# An antibody Fv meets a response regulatory domain

We start with an antibody Fv that sits across helices and neighbouring loops of its target, a response regulatory domain-containing protein from Candidatus Campbellbacteria. All structures and binding effects here are computed rather than measured, and may be mistaken.

The target: MKKTILIIEDFAELLRLWKKLLSNEAFVLTAETLQQAEELFQRHKKEIDLIAVDGEVNGPVNNTVILIKKITEEFPSAKILAISGDDNNNKILINAGCGHSVTKPDTWKKIAELLA

The starting design: VH: EVQLQESGPSLVKPSQTLSLTCSVTGDLISRNLWSWIRKFPGNKLEYMGYILFLDYTGYHPSLKSRISITRDTSKNQHYLQLSSVTTEDTATYYCANFNLRYWGEGTLVTVSA VL: DIVLTQSPATLSVTPGDSVSLSCRASQSVDTKLHWYQQKSHESPRLLIKYASYLESGIPSRFSGSGSGTDFTLSINSVETEDFGMYFCQQSKEANPTFGGGTKLEIK

Here is the predicted structure of the unmutated complex.
């Protein structure tokens, strides 16, 4: 039975590739902006099984911290995966509410692992 | 901390293949996404292409028939090949990460008879 | 391709002057416009990302503004280490493009 994931990343080529790699395992919602991410989260929050979020989306490093905190407050059971290549930034995102972290090249494998 | 270094021949003859190596230290290339850029005489910069995980690539349309970007994660290196070069391919070649934050030192390649 | 046109091509100034460098895009790049400095014999250095966000370690005398098609890099009180080339770069498309550069030189 397919689960639903939301991937938040501003590099559209990565989103397209991740959606292709994961489409047999999940319904994949994608957001390229924080505004799109908020809209999709609010519309689908009861259906979303996993949220993967880059620490940087069209702005400064860790500009997704506020969104992560909001998701954690509104949906405490949400699994949130931080996408970051920097150990210090990963710690900041974990402190904001992400339960897991991964680098961009390993993201699709980590998502598949967490959905199983 | 992450450092990139280009290496390869500084002189290539027309019609040959230009081959360059980017050696990465301070991180594993399997943990990042990588790009090649070149700077022509007269300070024109051209993004050449990238390589992602699973060796998925994207190339500048004008180079697509002549360019190949590859990697070897066991050597922590990625590579540029540009075939059928002409004197117009004379440039300083840079490797970088995908968002162009970390750049190598650059290597000048001259194409001449 | 999205063409980025930088002006002026050369800007001759005395240290202490404040300057503005222009980058104009042939179509909207939203805020996906970045600024680089390249000094002689060095590789490009990211200064400003997403039009206005100063990269870590870059002096506060650098600032950026703009959206859509018109962007400005400003240097308040130019210092001697600031002379060199400045490039804008767009990331709206998967294969980014660069402007032709502005040379900042001592008068």

H: and L: mark the binder's heavy and light chains, and residues without a prefix are the target's. Numbering runs sequentially along each chain.

In CDR-H2, H:Phe53, H:Leu54 and H:Tyr56 cover a hydrophobic patch that includes Leu14, Leu17, Leu21, Pro105 and Trp108. The light chain lies mostly over loops, where L:Tyr50 hydrogen-bonds to Asp10, and L:Lys49 joins H:Arg101 in pairing with Glu56. Each variant is built from the best design so far and compared with it.

## CDR-L1 and the heavy-chain contacts

We begin with arginine in place of L:Lys32, which only grazes Asp10, Glu32 and Asn58. Swapped into the starting design, it leaves predicted binding about the same. The arginine forms a salt bridge with Glu32 and hydrogen-bonds to Asn58 and the Asp10 backbone. These bonds may only repay the cost of displacing water, and we stay with the starting design.

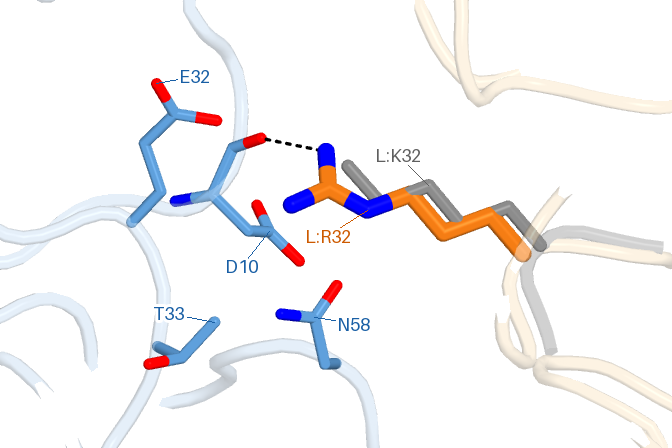
Arginine (orange) in place of L:Lys32 (gray), with the target's Asp10, Glu32, Thr33 and Asn58 in blue. Only one of the repeated predictions is pictured each time, with dashes for its possible hydrogen bonds; the discussion ignores those that don't recur across predictions.

Now combine that arginine with histidine in place of both H:Asn32, which brushes Pro105, and H:Tyr56, which rests on Leu17. There is reason to expect that binding is neither stronger nor weaker. The arginine repeats its bonds, H:His32 skims Gly85 and Pro105, and H:His56 stays on Leu17, while L:Ala94 leaves Glu13. Small effects may cancel, and nothing is kept.

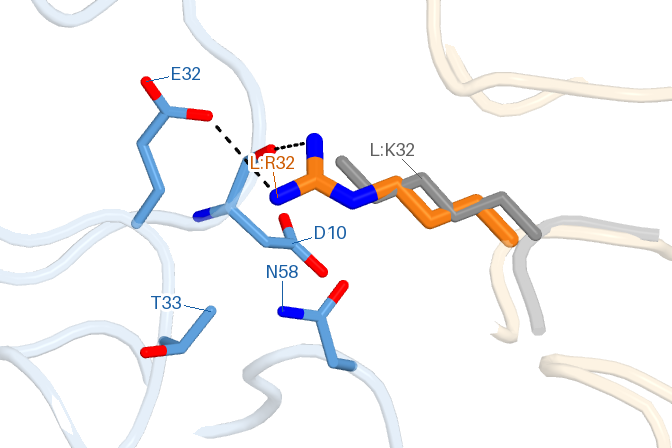
Arginine in place of L:Lys32, beside Asp10, Glu32, Thr33 and Asn58.

Next, the same arginine comes with methionine in place of H:Leu33, which touches Leu14, and histidine in place of H:Phe98, which touches Phe11. Think of this set as a predicted upgrade to binding, and all three substitutions go forward. H:Met33 spans Phe11 and Leu14, H:His98 holds Phe11, and L:Arg32 lies against Asn58 and hydrogen-bonds to it. H:Leu52 gains Phe11 and Glu13, H:Phe53 trades Leu17 and Trp108 for Lys104, and H:Leu54 loses Trp108. Fuller packing around Phe11 is a plausible reason, but we cannot credit any one substitution.

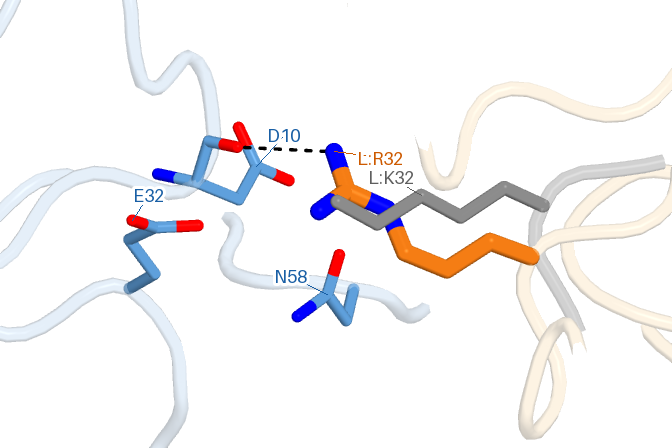
Arginine in place of L:Lys32, with Asp10, Glu32 and Asn58.

## The hydrophobic patch and its rim

Consider asparagine in place of H:Phe53, whose ring lies against Leu14, Lys104 and Pro105. Should the binder carry it, its predicted affinity falls sharply. The variant cannot be placed reliably on the target, so we have no new contacts to read. A small polar amide is probably a poor substitute for a ring on this greasy surface.

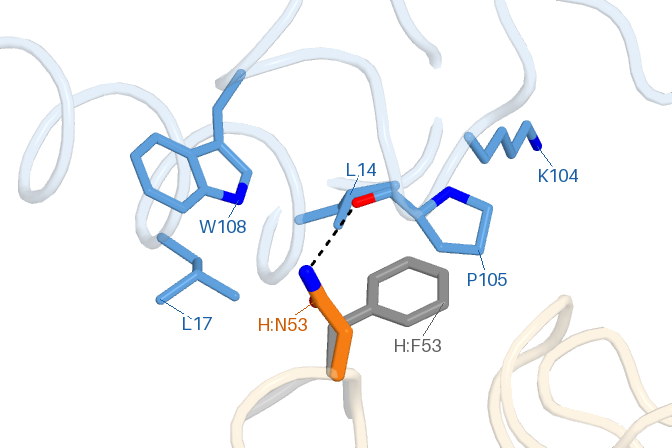
Asparagine in place of H:Phe53, with Leu14, Leu17, Lys104, Pro105 and Trp108.

What about proline in place of H:Phe53, at those same contacts? Built from the best design so far, this variant is computed to be a far weaker binder. Again its position on the target is uncertain. Proline is nonpolar, but it lacks the phenyl ring's reach and may also distort the loop. We keep phenylalanine.

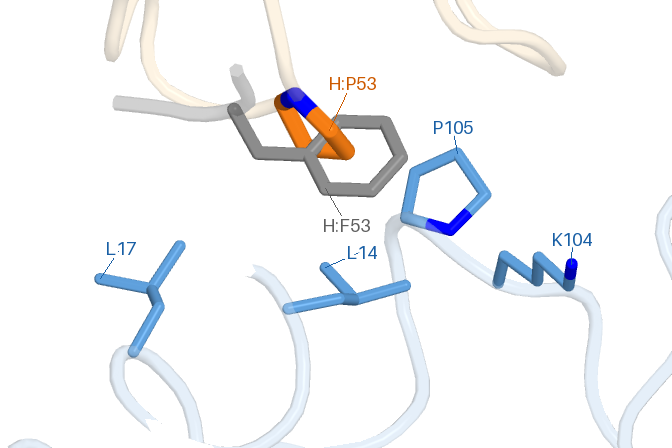
Proline in place of H:Phe53, with Leu14, Leu17, Lys104 and Pro105.

Now take histidine in place of H:Asn32 alone, at a CDR-H1 position that currently makes no lasting target contact. Our note on this one reads: predicted to bind better, and carried forward. Histidine makes no lasting contact either, so the contacts do not explain the gain. Its earlier appearance brought no benefit, perhaps because the surrounding sequence differed.

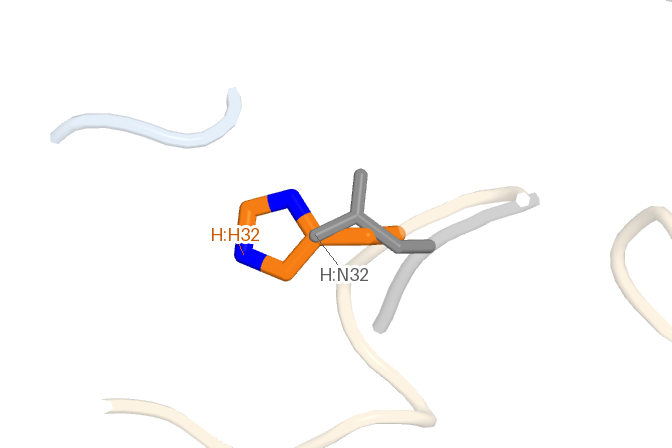
Histidine in place of H:Asn32, with no target residue near enough to draw.

The next variant has asparagine in place of H:Phe53, histidine in place of H:Tyr56 and threonine in place of L:Glu93. The phenylalanine sits on Leu14, Lys104 and Pro105, the tyrosine sits on Leu17, and the glutamate has no regular partner on the target. Swapped into the best design so far, the set severely impairs modelled binding. H:Asn53 touches Pro105 and hydrogen-bonds to its backbone but misses Leu14, while H:His56 keeps Leu17 and L:Thr93 stays unengaged. H:Met33 trades Phe11 for Lys104, and Glu13 loses both its contact with H:Leu52 and a hydrogen bond from H:Tyr50. The missing phenyl ring is our likeliest suspect.

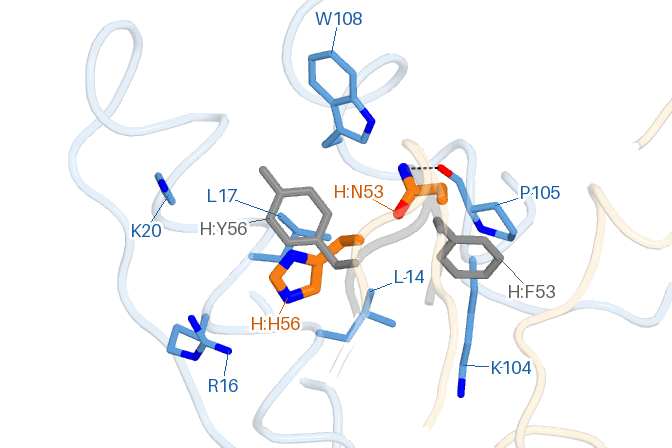
Asparagine in place of H:Phe53 and histidine in place of H:Tyr56, near Leu14, Leu17, Lys104 and Pro105.

Now try asparagine in place of H:Ser30, which grazes Pro105, arginine in place of H:Tyr56, on Leu17, and glutamate in place of L:Lys49, the framework partner of Glu56. There is reason to expect much weaker binding. H:Asn30 still grazes Pro105, and H:Arg56 keeps Leu17 but brings its positive charge near Lys20. L:Glu49 faces Glu56, acid against acid, and H:Tyr50 and H:Leu52 let go of Glu13. Repulsion at either site could be responsible, and we discard the set.

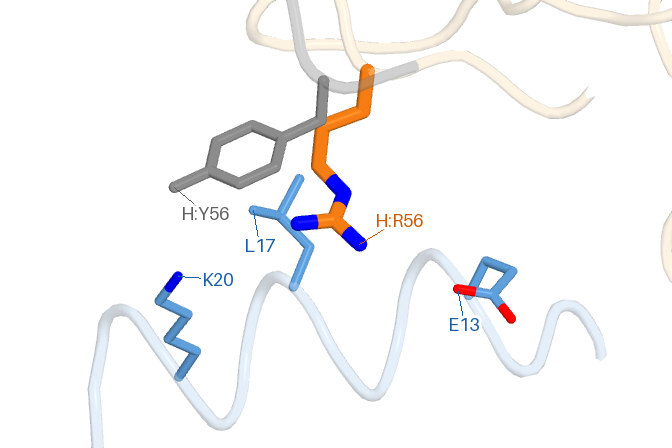
Arginine in place of H:Tyr56, with Glu13, Leu17 and Lys20.

## The CDR3 loops and CDR-H2

In CDR-L3 we put arginine in place of L:Pro96, which has no persistent target contact. Think of this as an upgrade to computed binding, and one we keep. The arginine forms a salt bridge with Glu13, which gives up its hydrogen bond to H:Tyr50. A long, positive side chain seems to suit this helical glutamate well enough to outweigh that loss.

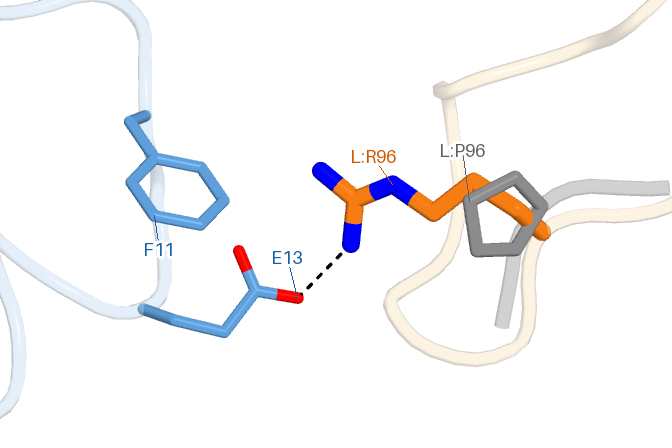
Arginine in place of L:Pro96, with Phe11 and Glu13.

On this new background come asparagine in place of H:Phe53, histidine in place of H:Tyr56 and serine in place of H:Asn99. The phenylalanine has its usual partners, the tyrosine now touches Leu17 and Lys20, and H:Asn99 has no settled contact. Should the binder carry all three, its affinity is expected to drop steeply. H:Asn53 again holds only Pro105, H:His56 holds only Leu17, and H:Ser99 finds no partner. H:Met33 picks up Lys104, while H:Leu52 leaves Glu13. Thinner packing on the patch probably explains the drop.

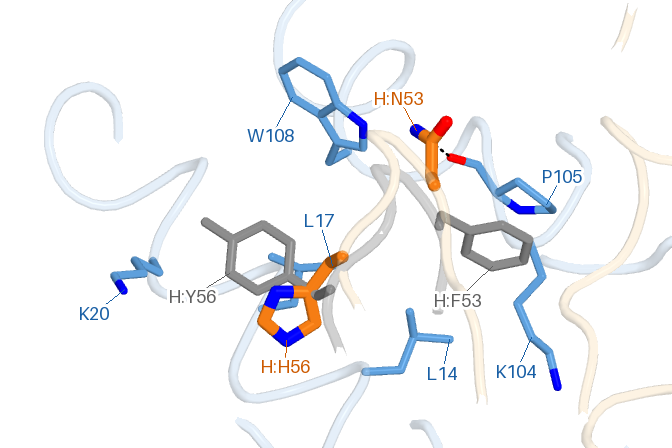
Asparagine in place of H:Phe53 and histidine in place of H:Tyr56, near Leu14, Leu17, Lys20 and Pro105.

Let us isolate serine in place of the unengaged H:Asn99. Built from the best design so far, this variant is predicted to be neither stronger nor weaker. The serine brushes Phe11 and H:His98 gains packing and a hydrogen bond at Glu13, but H:Leu52 loses Phe11. That looks like an even trade, and asparagine stays.

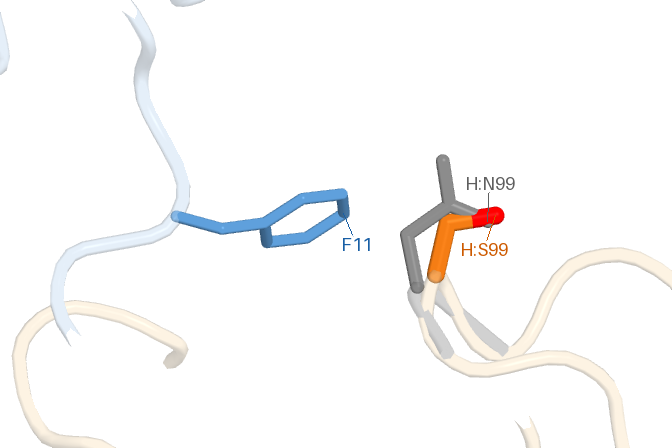
Serine in place of H:Asn99, beside Phe11.

We also take asparagine in place of H:Phe53 alone on this background, where the ring still meets Leu14, Lys104 and Pro105. The note here reads: predicted to bind far worse. Asparagine touches Pro105 and bonds to its backbone, and H:Met33 reaches Lys104. This substitution is enough for a large loss, which suggests that the hydrogen bond cannot repay the buried nonpolar surface given up.

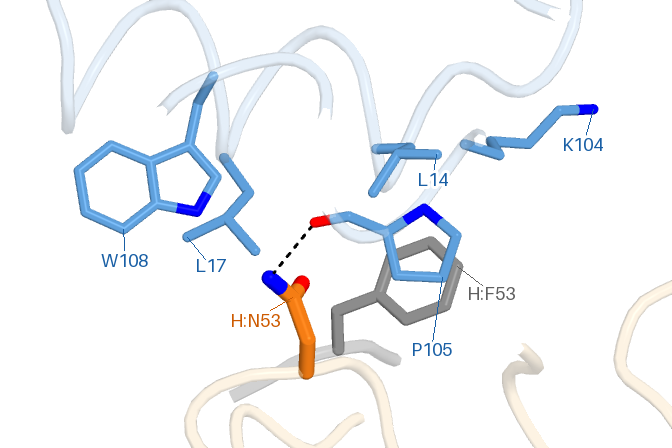
Asparagine in place of H:Phe53, among Leu14, Leu17, Lys104, Pro105 and Trp108.

Next door, we put isoleucine in place of H:Leu54, which at this stage lies against Leu21 and Trp108. Swapped in, it impairs predicted binding. Isoleucine keeps Leu21 and gains Leu17 but loses Trp108. The side chains are isomers, so shape is the likely cause: branching nearer the backbone seems to steer the bulk away from the tryptophan. Leucine stays.

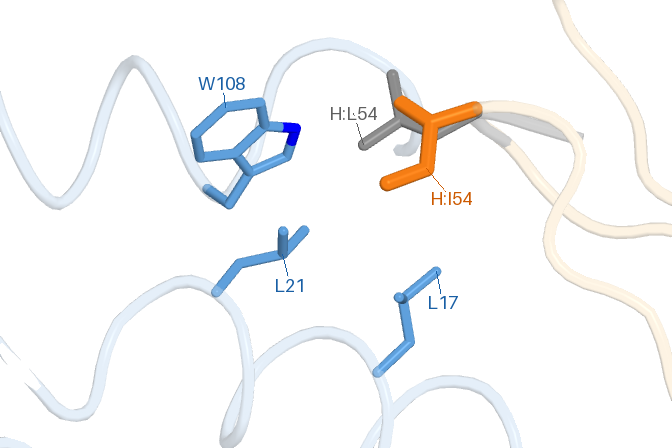
Isoleucine in place of H:Leu54, with Leu17, Leu21 and Trp108.

Now valine in place of H:Ile29, which has no stable target contact, joins asparagine in place of H:Phe53 and histidine in place of H:Tyr56, the two rings on the patch. There is reason to expect far weaker binding. H:Val29 stays unengaged, H:Asn53 keeps only Pro105, and H:His56 loses Lys20. H:Met33 again gains Lys104 as H:Leu52 loses Glu13. Removing the phenylalanine could account for the result, so we learn little about valine.

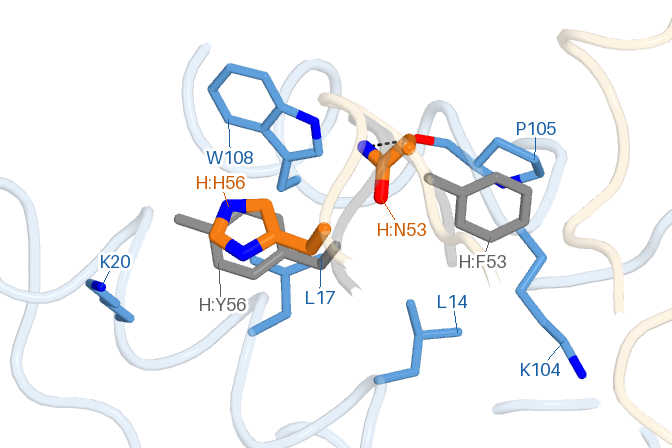
Asparagine in place of H:Phe53 and histidine in place of H:Tyr56, with Leu14, Leu17, Lys20, Pro105 and Trp108.

Take those same two substitutions on the patch with lysine in place of H:Arg101, which by now has no dependable contact with Glu56 or any other target residue. Think of the combination as a large predicted downgrade. H:Lys101 finds no partner, and the other contacts shift just as before. The lost phenyl ring probably masks whatever the lysine does.

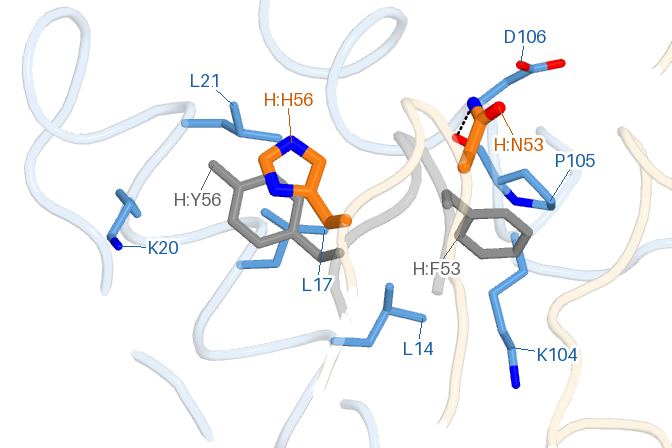
Asparagine in place of H:Phe53 and histidine in place of H:Tyr56, with Leu14, Leu17, Lys20, Leu21 and Pro105.

## The periphery and the surroundings of Glu13

Here is threonine in place of L:Glu93 by itself, where the glutamate has no consistent target contact. Should the binder carry it, its computed affinity holds about steady. Threonine does not engage the target either, which is presumably why little changes. We keep glutamate.

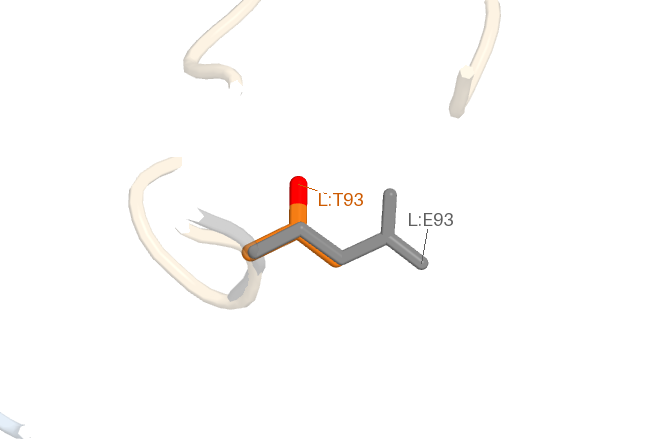
Threonine in place of L:Glu93, with no target residue close enough to show.

Then comes alanine in place of H:Ser30, which just skims Pro105. Built from the best design so far, the variant is modelled as neither stronger nor weaker. Alanine skims Pro105 too, so the hydroxyl appears to contribute little. Serine stays.

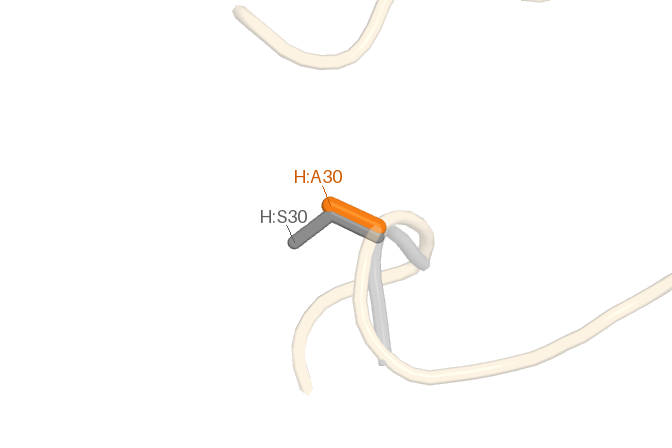
Alanine in place of H:Ser30, with no target residue within drawing range.

Now consider leucine in place of H:His98, which rests on Phe11, asparagine in place of L:Ala94, which touches Glu13, and lysine in place of L:Arg96, which pairs with Glu13. Our note reads: predicted to bind much worse, and not kept. Yet H:Leu98 touches Phe11 and Glu13, L:Asn94 holds Glu13 and hydrogen-bonds to Arg16, and L:Lys96 preserves the salt bridge. Elsewhere H:Asn99 gains Phe11, while H:Leu52 loses Phe11 and H:Leu54 loses Leu21. Loosened CDR-H2 packing may contribute, but the contacts do not clearly explain so large a loss or single out a substitution.

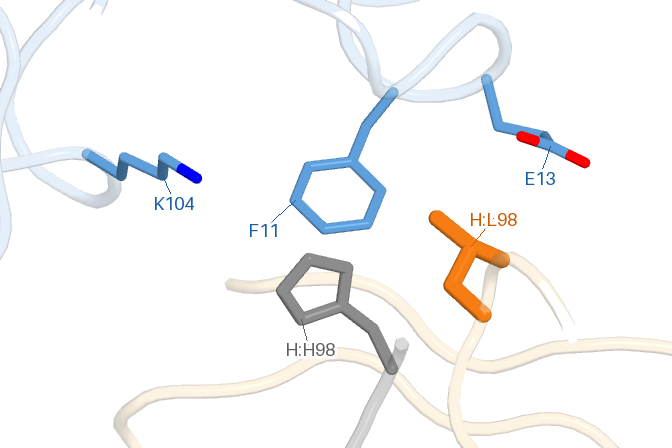
Leucine in place of H:His98, with Phe11, Glu13 and Lys104.

## The whole interface

The best design overall carries histidine in place of H:Asn32, methionine in place of H:Leu33, histidine in place of H:Phe98, and arginine in place of both L:Lys32 and L:Pro96. It is predicted to bind far better than the starting design, with a confidently modelled interface.

Its sequence: VH: EVQLQESGPSLVKPSQTLSLTCSVTGDLISRHMWSWIRKFPGNKLEYMGYILFLDYTGYHPSLKSRISITRDTSKNQHYLQLSSVTTEDTATYYCANHNLRYWGEGTLVTVSA VL: DIVLTQSPATLSVTPGDSVSLSCRASQSVDTRLHWYQQKSHESPRLLIKYASYLESGIPSRFSGSGSGTDFTLSINSVETEDFGMYFCQQSKEANRTFGGGTKLEIK

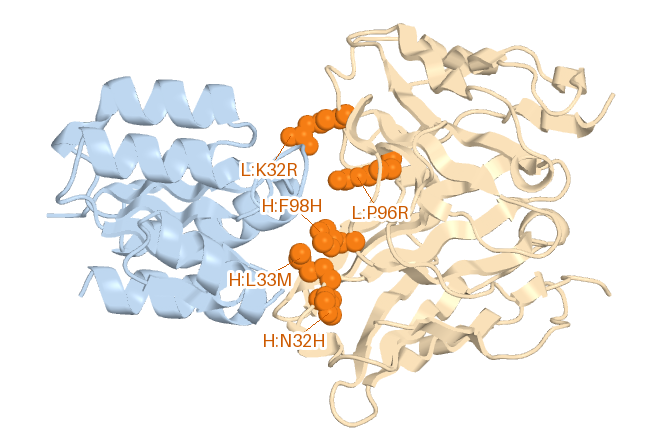
The whole final complex, with the target in pale blue, the binder in pale orange and the side chains that differ from the start as orange spheres.

So what does this target want? The predictions favor well-fitted hydrophobic side chains on its helices. The clearest cases are the aromatic ring of H:Phe53 against Leu14, Lys104 and Pro105, and the shape of H:Leu54 against Leu21 and Trp108. H:Tyr56 covers Leu17 and Lys20, while H:Met33, H:Leu52 and H:His98 gather around Phe11, though their separate contributions are unresolved. H:His32 is favored too, without a direct contact to explain it.

Around that core, the predictions favor positive charge facing the target's acids, most clearly L:Arg96 at Glu13 and probably L:Lys49 at Glu56. They argue against asparagine or proline in place of H:Phe53 and isoleucine in place of H:Leu54, and less directly against like charges beside Lys20 and Glu56. They also give little reason to trade hydrophobic packing for an extra hydrogen bond.